Client: The target is a Nudix hydrolase domain-containing protein from Nocardioidaceae.

Target sequence: MTGGLVVGEPTRRTVARVLPVSEEGTVLLLLGCDPAQPEVRYWFTVGGAVDPGETLAEAAVRELHEETGIVVGQGDLGQPFGTFEVEFSWDGRSYVNDSTLFAVALEETPVSFAGLDLLESQSIFDARWWTPEGLEQDGRAVDPRLVDQMRAAIEHVRHD

Starting minibinder sequence: SEVERFAEALLYVAEGEGDPRVARNAIDRLERYAEEAGVLEDPELRAIYEEYIAALREELERLQ

Predicted structure:
């Protein structure tokens, strides 16, 4: 079913996500929304769709830089620690993301939004380092699995 | 206008979050947008920009 889209069929995306992990056991997340529902704001991972000709690791490095200003090399990413598929709506369109998760050890550093394009600037509002427990208490994780993904990222970095 | 819709969204979120970091981020982004989109060179768009940037700065001050 890769030859074309049918009206109403979700757009499938291959996505790289990266979870920066500090020595303190915090993970960098972004605060954002679906522009169609700006009253509902949530925390989610850095990342986005893989571009044509790009590897997952290349996409992870690029998205981290674009969304936060943070620069890492591909060698700073270990092997992916997880994958998941999620279906959702965003800006009035349906998507299915096939997501691959990377972790990277980083010191907590200030984030720059200078690399966001206009649409991203309308849907990403803050970046913050969270403990998994702190985010669980906040209650605005984008997906019920995020807190466990944060824990897995922390374990992954510490055992690598 | 595009500048008005963008600025309105930023202000809405800054007021809704009630967090000075979100308000400061919104100010920085609106300033950048205005420079990149040539807003400051059009008197009508500049007037809209000035209204919203003032509202964002007032919100930041209120939160601090």
């Amino acid at each position: 079913m890769t030859g074309g889209l049918v009206v109403g069929e979700p757009t499938r995306r291959t996505v790289a996500r990266v979870l920066p992990v500090s020595e303190e056991g915090t993970v960098l997340l972004l605060l954002g929304c679906d522009p169609a529902q700006p009253e509902v704001r949530y925390w989610f991972t850095v990342g986005g769709a893989v571009d044509p000709g790009e590897t997952l690791a290349e996409a992870a490095v690029r998205e981290l830089h674009e969304e936060t200003g943070i620069v890492v090399g591909q060698g700073d990413l270990g092997q992916p620690f997880g994958t998941f598929e999620v279906e959702f709506s965003w800006d009035g369109r349906s998507y299915v993301n096939d997501s691959t998760l990377f972790a990277v050890a980083l010191e907590e550093t200030p984030v720059s939004f200078a690399g966001l394009d206009l649409l991203e600037s309308q849907s990403i509002f803050d970046a913050r380092w969270w403990t998994p427990e702190g985010l669980e208490q906040d209650g605005r994780a984008v997906d019920p699995r995020l807190v466990d993904q944060m824990r897995a990222a922390i374990e992954h970095v510490r055992h690598d | 206008s595009e500048v008005e819709r963008f600025a309105e969204a930023l202000l809405y979120v800054a007021e809704g979050e009630g967090d000075p970091r979100v308000a400061r981020n919104a100010i920085d982004r609106l300033e950048r947008y205005a420079e990149e989109a040539g807003v400051l060179e059009d008197p009508e768009l500049r007037a809209i920009y000035e209204e919203y940037i003032a509202a964002l700065r007032e919100e930041l001050e209120r939160l601090q």

Consultant: Every structure and change in binding discussed here is a computational prediction, not an experimental observation.

Client: What does Tyr12Glu do to the binder?

Consultant: Tyr12, in the binder's first helix, rests against target Pro38 and Glu39. With glutamate there, predicted binding is far weaker, and the model cannot place the binder with confidence. The edit probably removes a useful ring surface from the proline while bringing a negative charge close to that of Glu39.

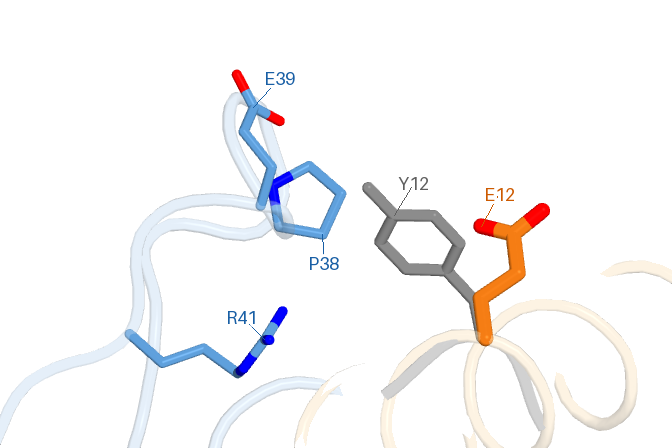
Tyr12Glu near target Pro38, Glu39 and Arg41, with the old side chain in gray, the new one in orange and target residues in blue. These views use one predicted model apiece and draw its polar contacts as dashes; a bond that most other predictions lack is treated as absent in the text.

Client: What about Val13Leu, next door?

Consultant: Binder Val13 touches target Arg41 and Phe125. The result is a large predicted loss, with no reliable bound arrangement. Both side chains are hydrophobic, so shape is the likelier issue: leucine branches farther from the backbone and may fit poorly here.

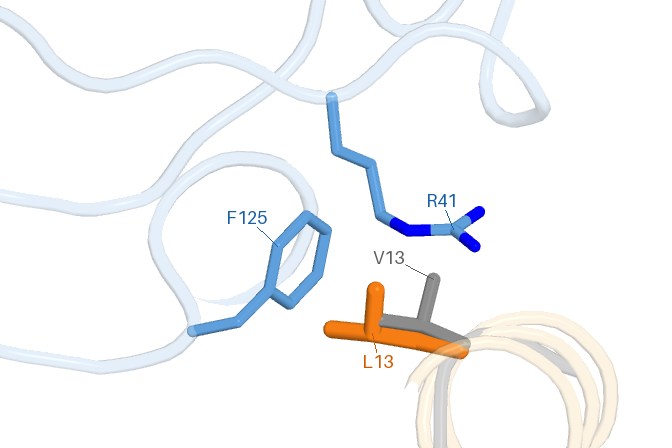
Val13Leu beside target Arg41 and Phe125.

Client: How does Arg29Lys fare?

Consultant: Arg29, in the binder's second helix, lies against target Ser121 and hydrogen-bonds to the backbone of Ser121 and Ile124. By the model, this variant is much less likely to bind, and its placement is uncertain. Lysine keeps the charge but perhaps cannot reproduce the hydrogen bonds that compensate for putting a charge in this spot.

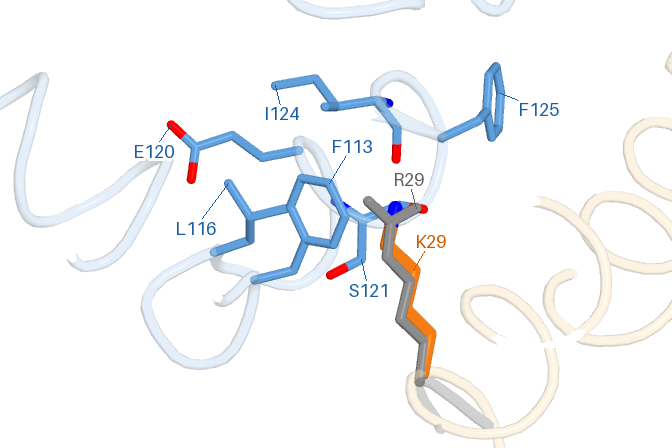
Arg29Lys among target Phe113, Ser121, Ile124 and Phe125.

Client: And Phe6Trp, Glu17Asn and Asn25Asp together?

Consultant: In the first helix, Phe6 meets target Leu118, Ser121 and Gln122, while Glu17 touches target Leu31 and forms salt bridges with Arg41 and Arg140. In the second, Asn25 touches target Phe113 and hydrogen-bonds to Asp126 and the Phe125 backbone. Predicted binding is much weaker, and no dependable complex emerges. A bulkier ring, lost salt bridges or a new acid beside target Asp126 could each contribute.

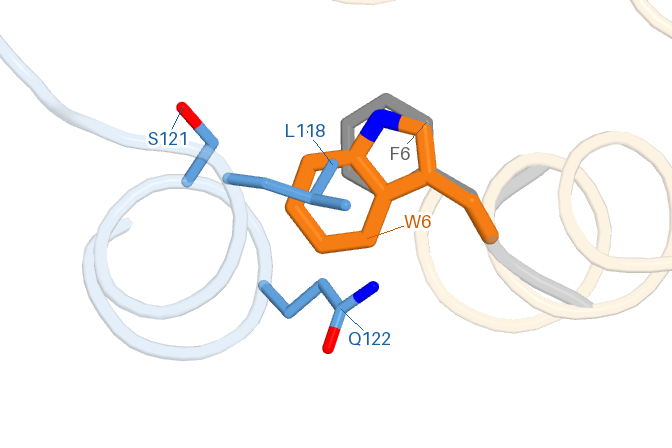
Phe6Trp beside target Leu118, Ser121 and Gln122.

Client: What happens with Glu17Leu alone?

Consultant: This replaces the acid that lies by target Leu31 and pairs with Arg41 and Arg140. The predicted loss is large, leaving the binder without a convincing position. Leucine cannot make salt bridges, which suggests that charge pairing matters more here than hydrophobic contact.

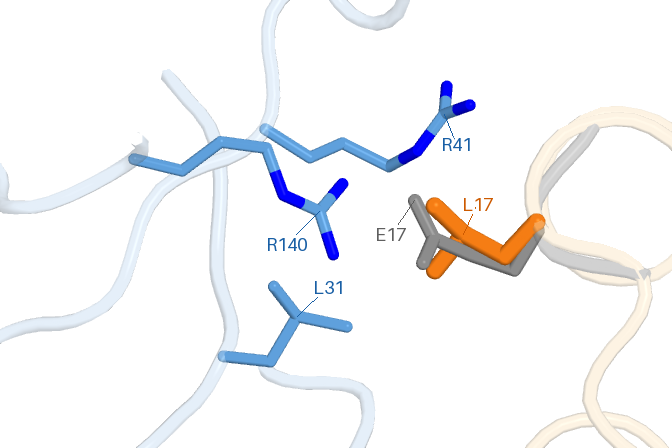
Glu17Leu near target Leu31, Arg41 and Arg140.

Client: What does Arg29Leu do?

Consultant: It gives up the arginine's hydrogen bonds to the target backbone at Ser121 and Ile124. The variant is more likely to bind, by the model, and becomes the best design so far. Leu29 settles against target Phe113, and binder Arg32 gains a hydrogen bond to that residue's backbone. Taken with the lysine result, this suggests a patch better served by a hydrophobic side chain than by a positive one.

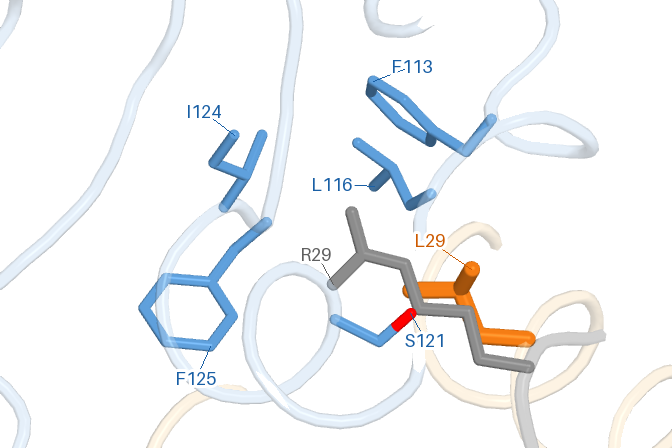
Arg29Leu among target Phe113, Ser121, Ile124 and Phe125.

Client: With Leu29 kept, how about Tyr12Glu, Gly16Ala and Glu17Asn?

Consultant: Binder Tyr12 touches target Pro38 and Glu39, binder Gly16 just grazes target Arg41, and binder Glu17 pairs with target Arg41 and Arg140. Together the edits bring a large predicted loss, with no trustworthy docking. Tyr12Glu is already damaging alone in the starting design, and removing the salt bridges plausibly adds to that. The alanine's effect cannot be separated out.

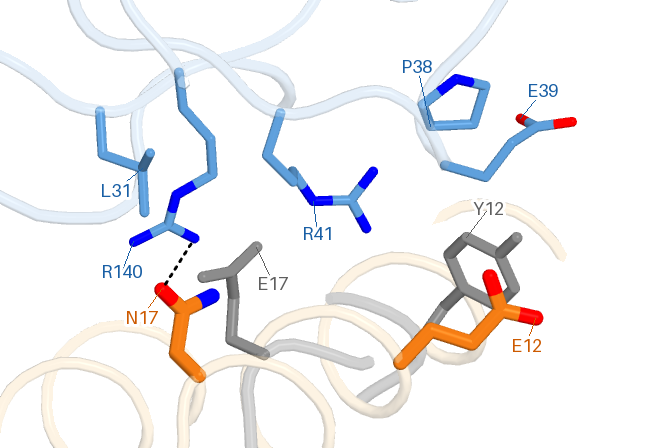
Glu17Asn and Tyr12Glu with target Leu31, Pro38, Glu39, Arg41 and Arg140.

Client: What about Gly16Asp, Arg21Gln and Asp28Glu?

Consultant: Gly16 only brushes target Arg41, and second-helix Asp28 has no consistent partner. Binder Arg21 forms a salt bridge with target Asp126 and a hydrogen bond to the Ala127 backbone, but also lies against the target's positive Arg128. Predicted binding is stronger, so all three edits carry forward.

Asp16 now makes a salt bridge with target Arg41. Gln21 lightly touches target Asp126, and Glu28 just reaches target Ser112 and Phe113. The new charge pair and relief of repulsion between the arginines are both plausible causes, but no edit is tested alone.

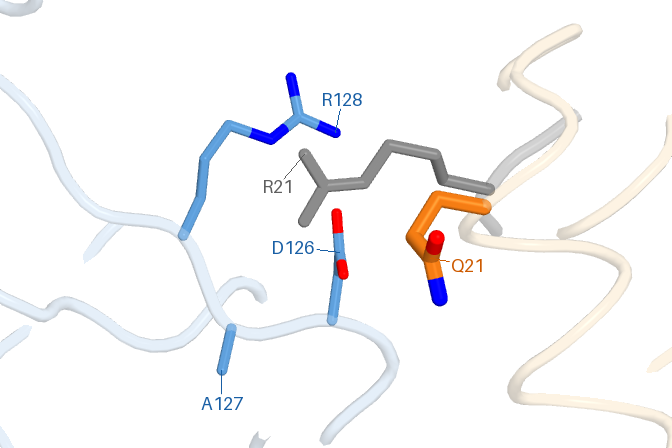
Arg21Gln beside target Asp126, Ala127 and Arg128.

Client: How do Val22Arg, Asn25Tyr and Tyr33Phe fare in the second helix?

Consultant: Val22 contacts target Asp126, Asn25 touches target Phe113 and hydrogen-bonds to Asp126 and the Phe125 backbone, and binder Tyr33 leans on target Leu118. The model finds this variant far less likely to bind and gives it no clear position. Arginine and tyrosine may crowd a closely fitting stretch and disrupt its hydrogen bonds, though the blame cannot be divided.

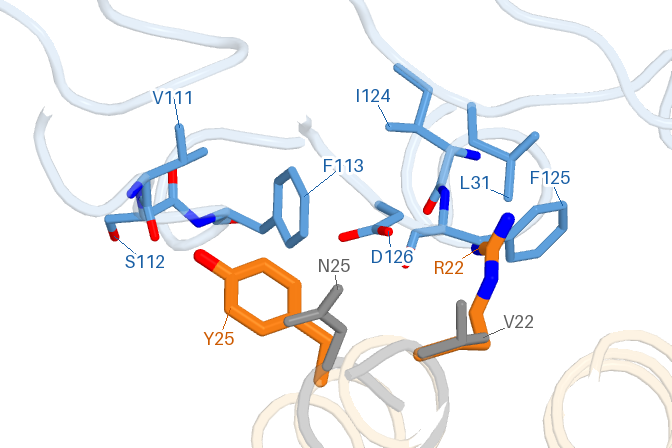
Asn25Tyr and Val22Arg near target Phe113, Phe125 and Asp126.

Client: And Val13Tyr?

Consultant: The valine sits against target Arg41 and Phe125. Here there is a large predicted gain, making this the best design so far. Tyr13 lies against target Leu31 and Asp126 and hydrogen-bonds to Asp126 and Arg128. Its long ring and polar tip, which leucine lacks, may explain the difference, although the leucine edit is made in a different background.

The binder also shifts. Its Phe6 reaches target Phe125, its Glu17 pairs with target Arg128, and its Glu28 hydrogen-bonds to target Ser112. Meanwhile, binder Tyr12 leaves target Glu39, and binder Asp16 loses its salt bridge with target Arg41.

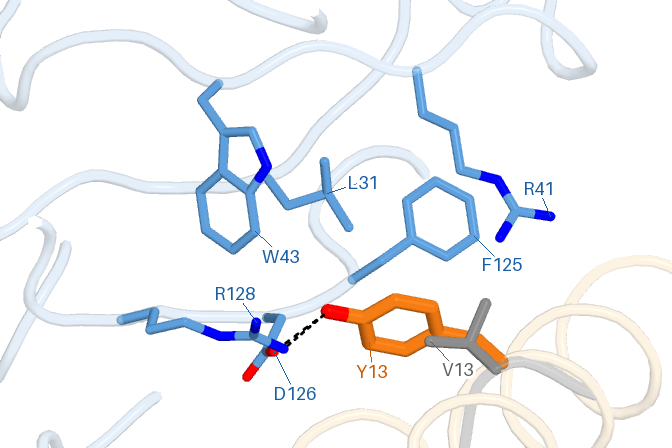
Val13Tyr among target Leu31, Arg41, Phe125, Asp126 and Arg128.

Client: With Tyr13 in place, what does Leu29Val do?

Consultant: Leu29 now nestles against target Phe113, Ile124 and Phe125. Predicted binding is weaker with valine, which keeps only Phe113. Binder Val22 also loses target Asp126, although binder Arg5 and Tyr13 pick up contacts. Valine seems too short to span the hydrophobic patch.

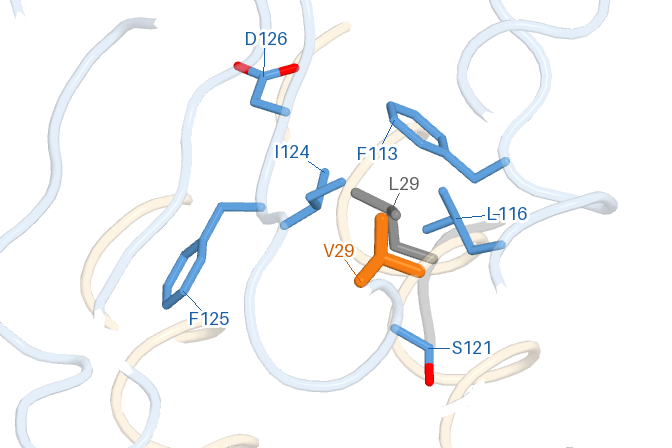
Leu29Val facing target Phe113, Ile124 and Phe125.

Client: What about Phe6Asn, Leu10Phe and Glu17Asp in the first helix?

Consultant: Phe6 covers target Ser121, Gln122 and Phe125, Leu10 also touches that phenylalanine, and Glu17 pairs with target Arg128. The combination gives a large predicted loss. Asn6 merely skims target Gln122, while Phe10 and Asp17 keep their predecessors' partners. Losing the ring at position 6 is the most visible change, but that does not make it the cause.

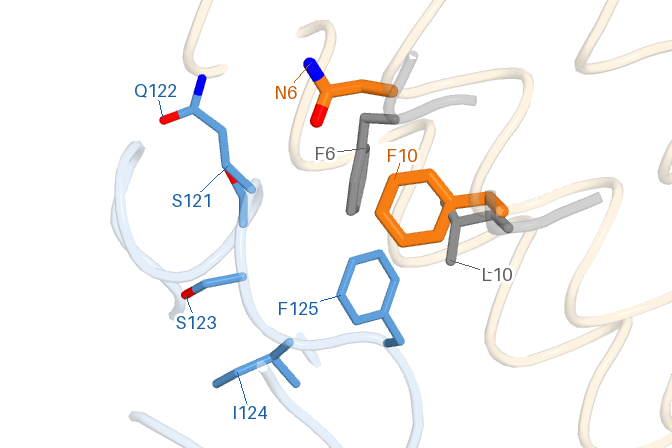
Phe6Asn and Leu10Phe along target Ser121 through Phe125.

Client: How about Glu17Ser, Glu28Lys and Glu36Asn?

Consultant: Glu17 bridges to target Arg128. Glu28 hydrogen-bonds to target Ser112 and the Phe113 backbone, and second-helix Glu36 touches target Asp117 and Leu118. Binding is predicted to be far weaker, and the complex is too uncertain to read contacts from. The loss of the salt bridge, the hydrogen bonds or both could be responsible.

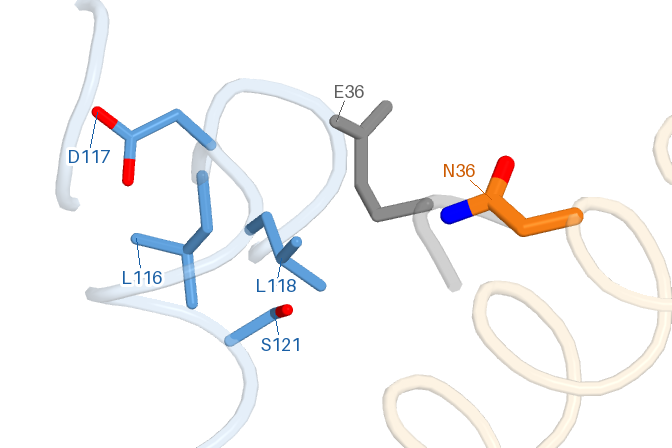
Glu36Asn near target Leu116, Asp117, Leu118 and Ser121.

Client: What does Arg32Leu do?

Consultant: Arg32 reaches from the second helix to a target loop, lying along Ala114 and Leu116 and hydrogen-bonding to their backbone. The variant is much less likely to bind, by the model. Leucine still touches both, plus target Phe113 and Ser121, but makes no hydrogen bonds, and binder Phe6 and Tyr33 lose contact with Ser121. This loop apparently needs a hydrogen-bond donor more than extra packing.

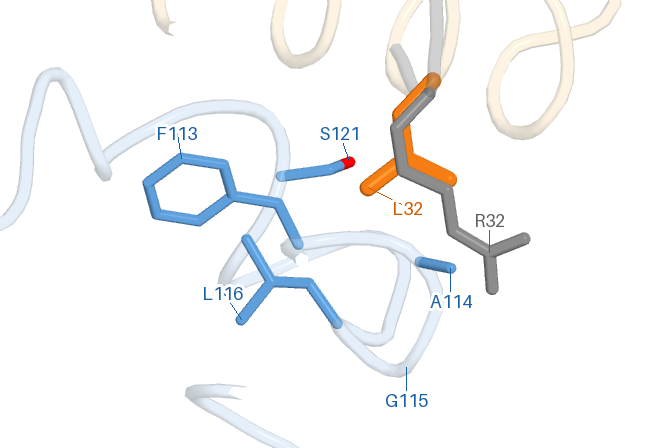
Arg32Leu beside target Phe113, Ala114, Leu116 and Ser121.

Client: And Val22Gln?

Consultant: Val22 rests on target Asp126. The edit brings a predicted loss, with glutamine making only glancing contact with target Phe125 and Asp126. A compact side chain probably fits here better than a flexible polar one, even beside a charged residue.

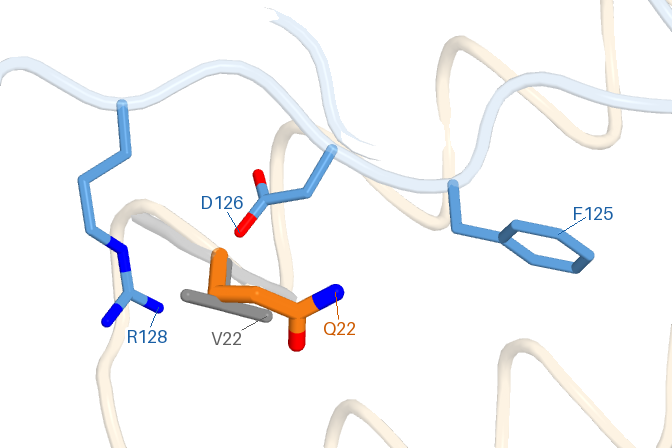
Val22Gln near target Phe125, Asp126 and Arg128.

Client: What happens with Glu17Asp by itself?

Consultant: It shortens the acid that pairs with target Arg128. Predicted binding is far weaker. Yet the salt bridge remains, and only the contact between binder Phe6 and target Ser121 disappears, so the contacts do not explain a loss this large. This edit could also be enough to account for the earlier result with Phe6Asn and Leu10Phe.

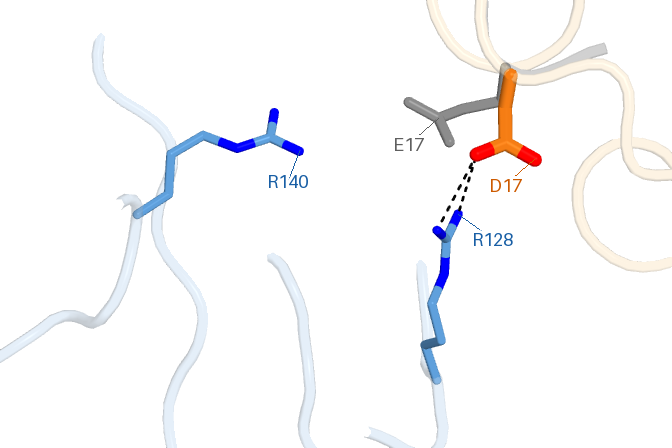
Glu17Asp with target Arg128 and Arg140.

Client: How does Ala9Val fare?

Consultant: Ala9, in the first helix, makes only faint contact with target Arg41 and Phe125. The predicted loss is large, and the model settles on no reliable complex. There may be no room for a branched side chain, and valine also favors helices less than alanine does.

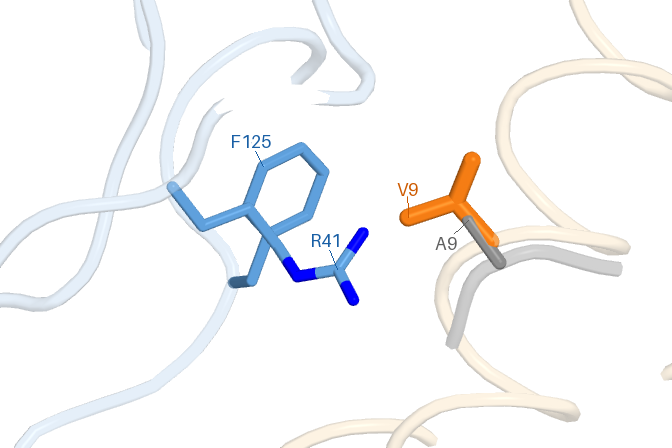
Ala9Val beside target Arg41 and Phe125.

Client: What about Phe6Asp, Arg32Leu and Tyr33Gln?

Consultant: Phe6 and Tyr33 both lie against target Ser121 and Gln122, with Phe6 also on target Phe125, while Arg32 bonds to the target backbone at Ala114 and Leu116. By the model, this variant is far less likely to bind. Asp6 has no stable partner and Leu32 lacks the loop hydrogen bonds, though Gln33 gains one to the backbone of target Ser121. Arg32Leu is costly enough alone that the other edits' effects remain unclear.

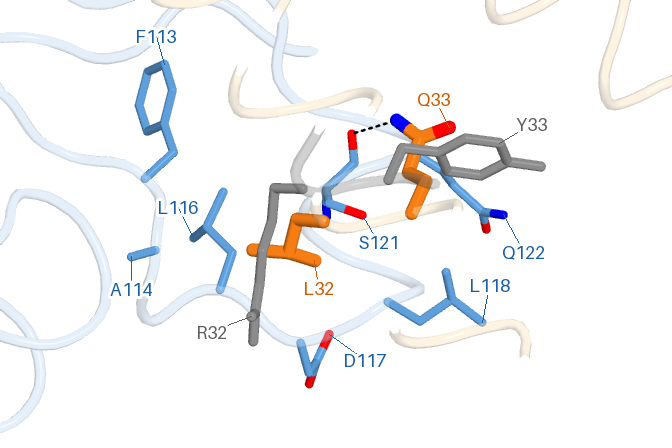
Arg32Leu and Tyr33Gln near target Ala114, Leu116, Leu118, Ser121 and Gln122.

Client: Which design is best overall?

Consultant: The one carrying Val13Tyr, Gly16Asp, Arg21Gln, Asp28Glu and Arg29Leu. Its predicted binding is far stronger than that of the start, and its interface is modelled with confidence.

Its sequence is: SEVERFAEALLYYAEDEGDPQVARNAIELLERYAEEAGVLEDPELRAIYEEYIAALREELERLQ

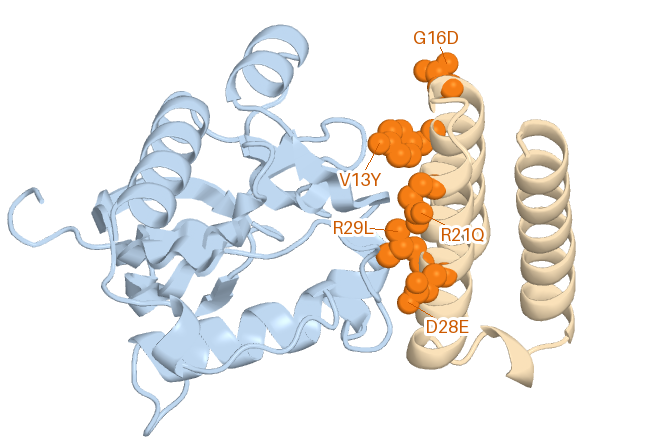
The whole final complex, with the target in pale blue, the binder in pale orange and side chains that differ from the start as orange spheres.

Client: So what does this target want from a binder?

Consultant: The predictions favor hydrophobic packing flanked by well-placed polar groups. Leucine at binder position 29 covers target Phe113, Ile124 and Phe125. Tyrosine at 13 hydrogen-bonds to target Asp126 and Arg128, glutamate at 17 pairs with that arginine, and arginine at 32 holds the target's loop backbone. Small side chains suit positions 9 and 22, alanine and valine respectively. Binder Phe6, Leu10, Tyr33 and Glu36 add packing, and Asn25 and Glu28 add hydrogen bonds, but these positions are only edited in combination, so their needs are less certain.

The predictions disfavor glutamate in place of binder Tyr12, leucine at 17 or 32, and larger replacements such as valine at 9 or glutamine at 22. They also argue against swaps that merely look conservative, such as leucine at 13, aspartate at 17, or lysine or valine at 29: reach and shape appear to matter as much as chemical class.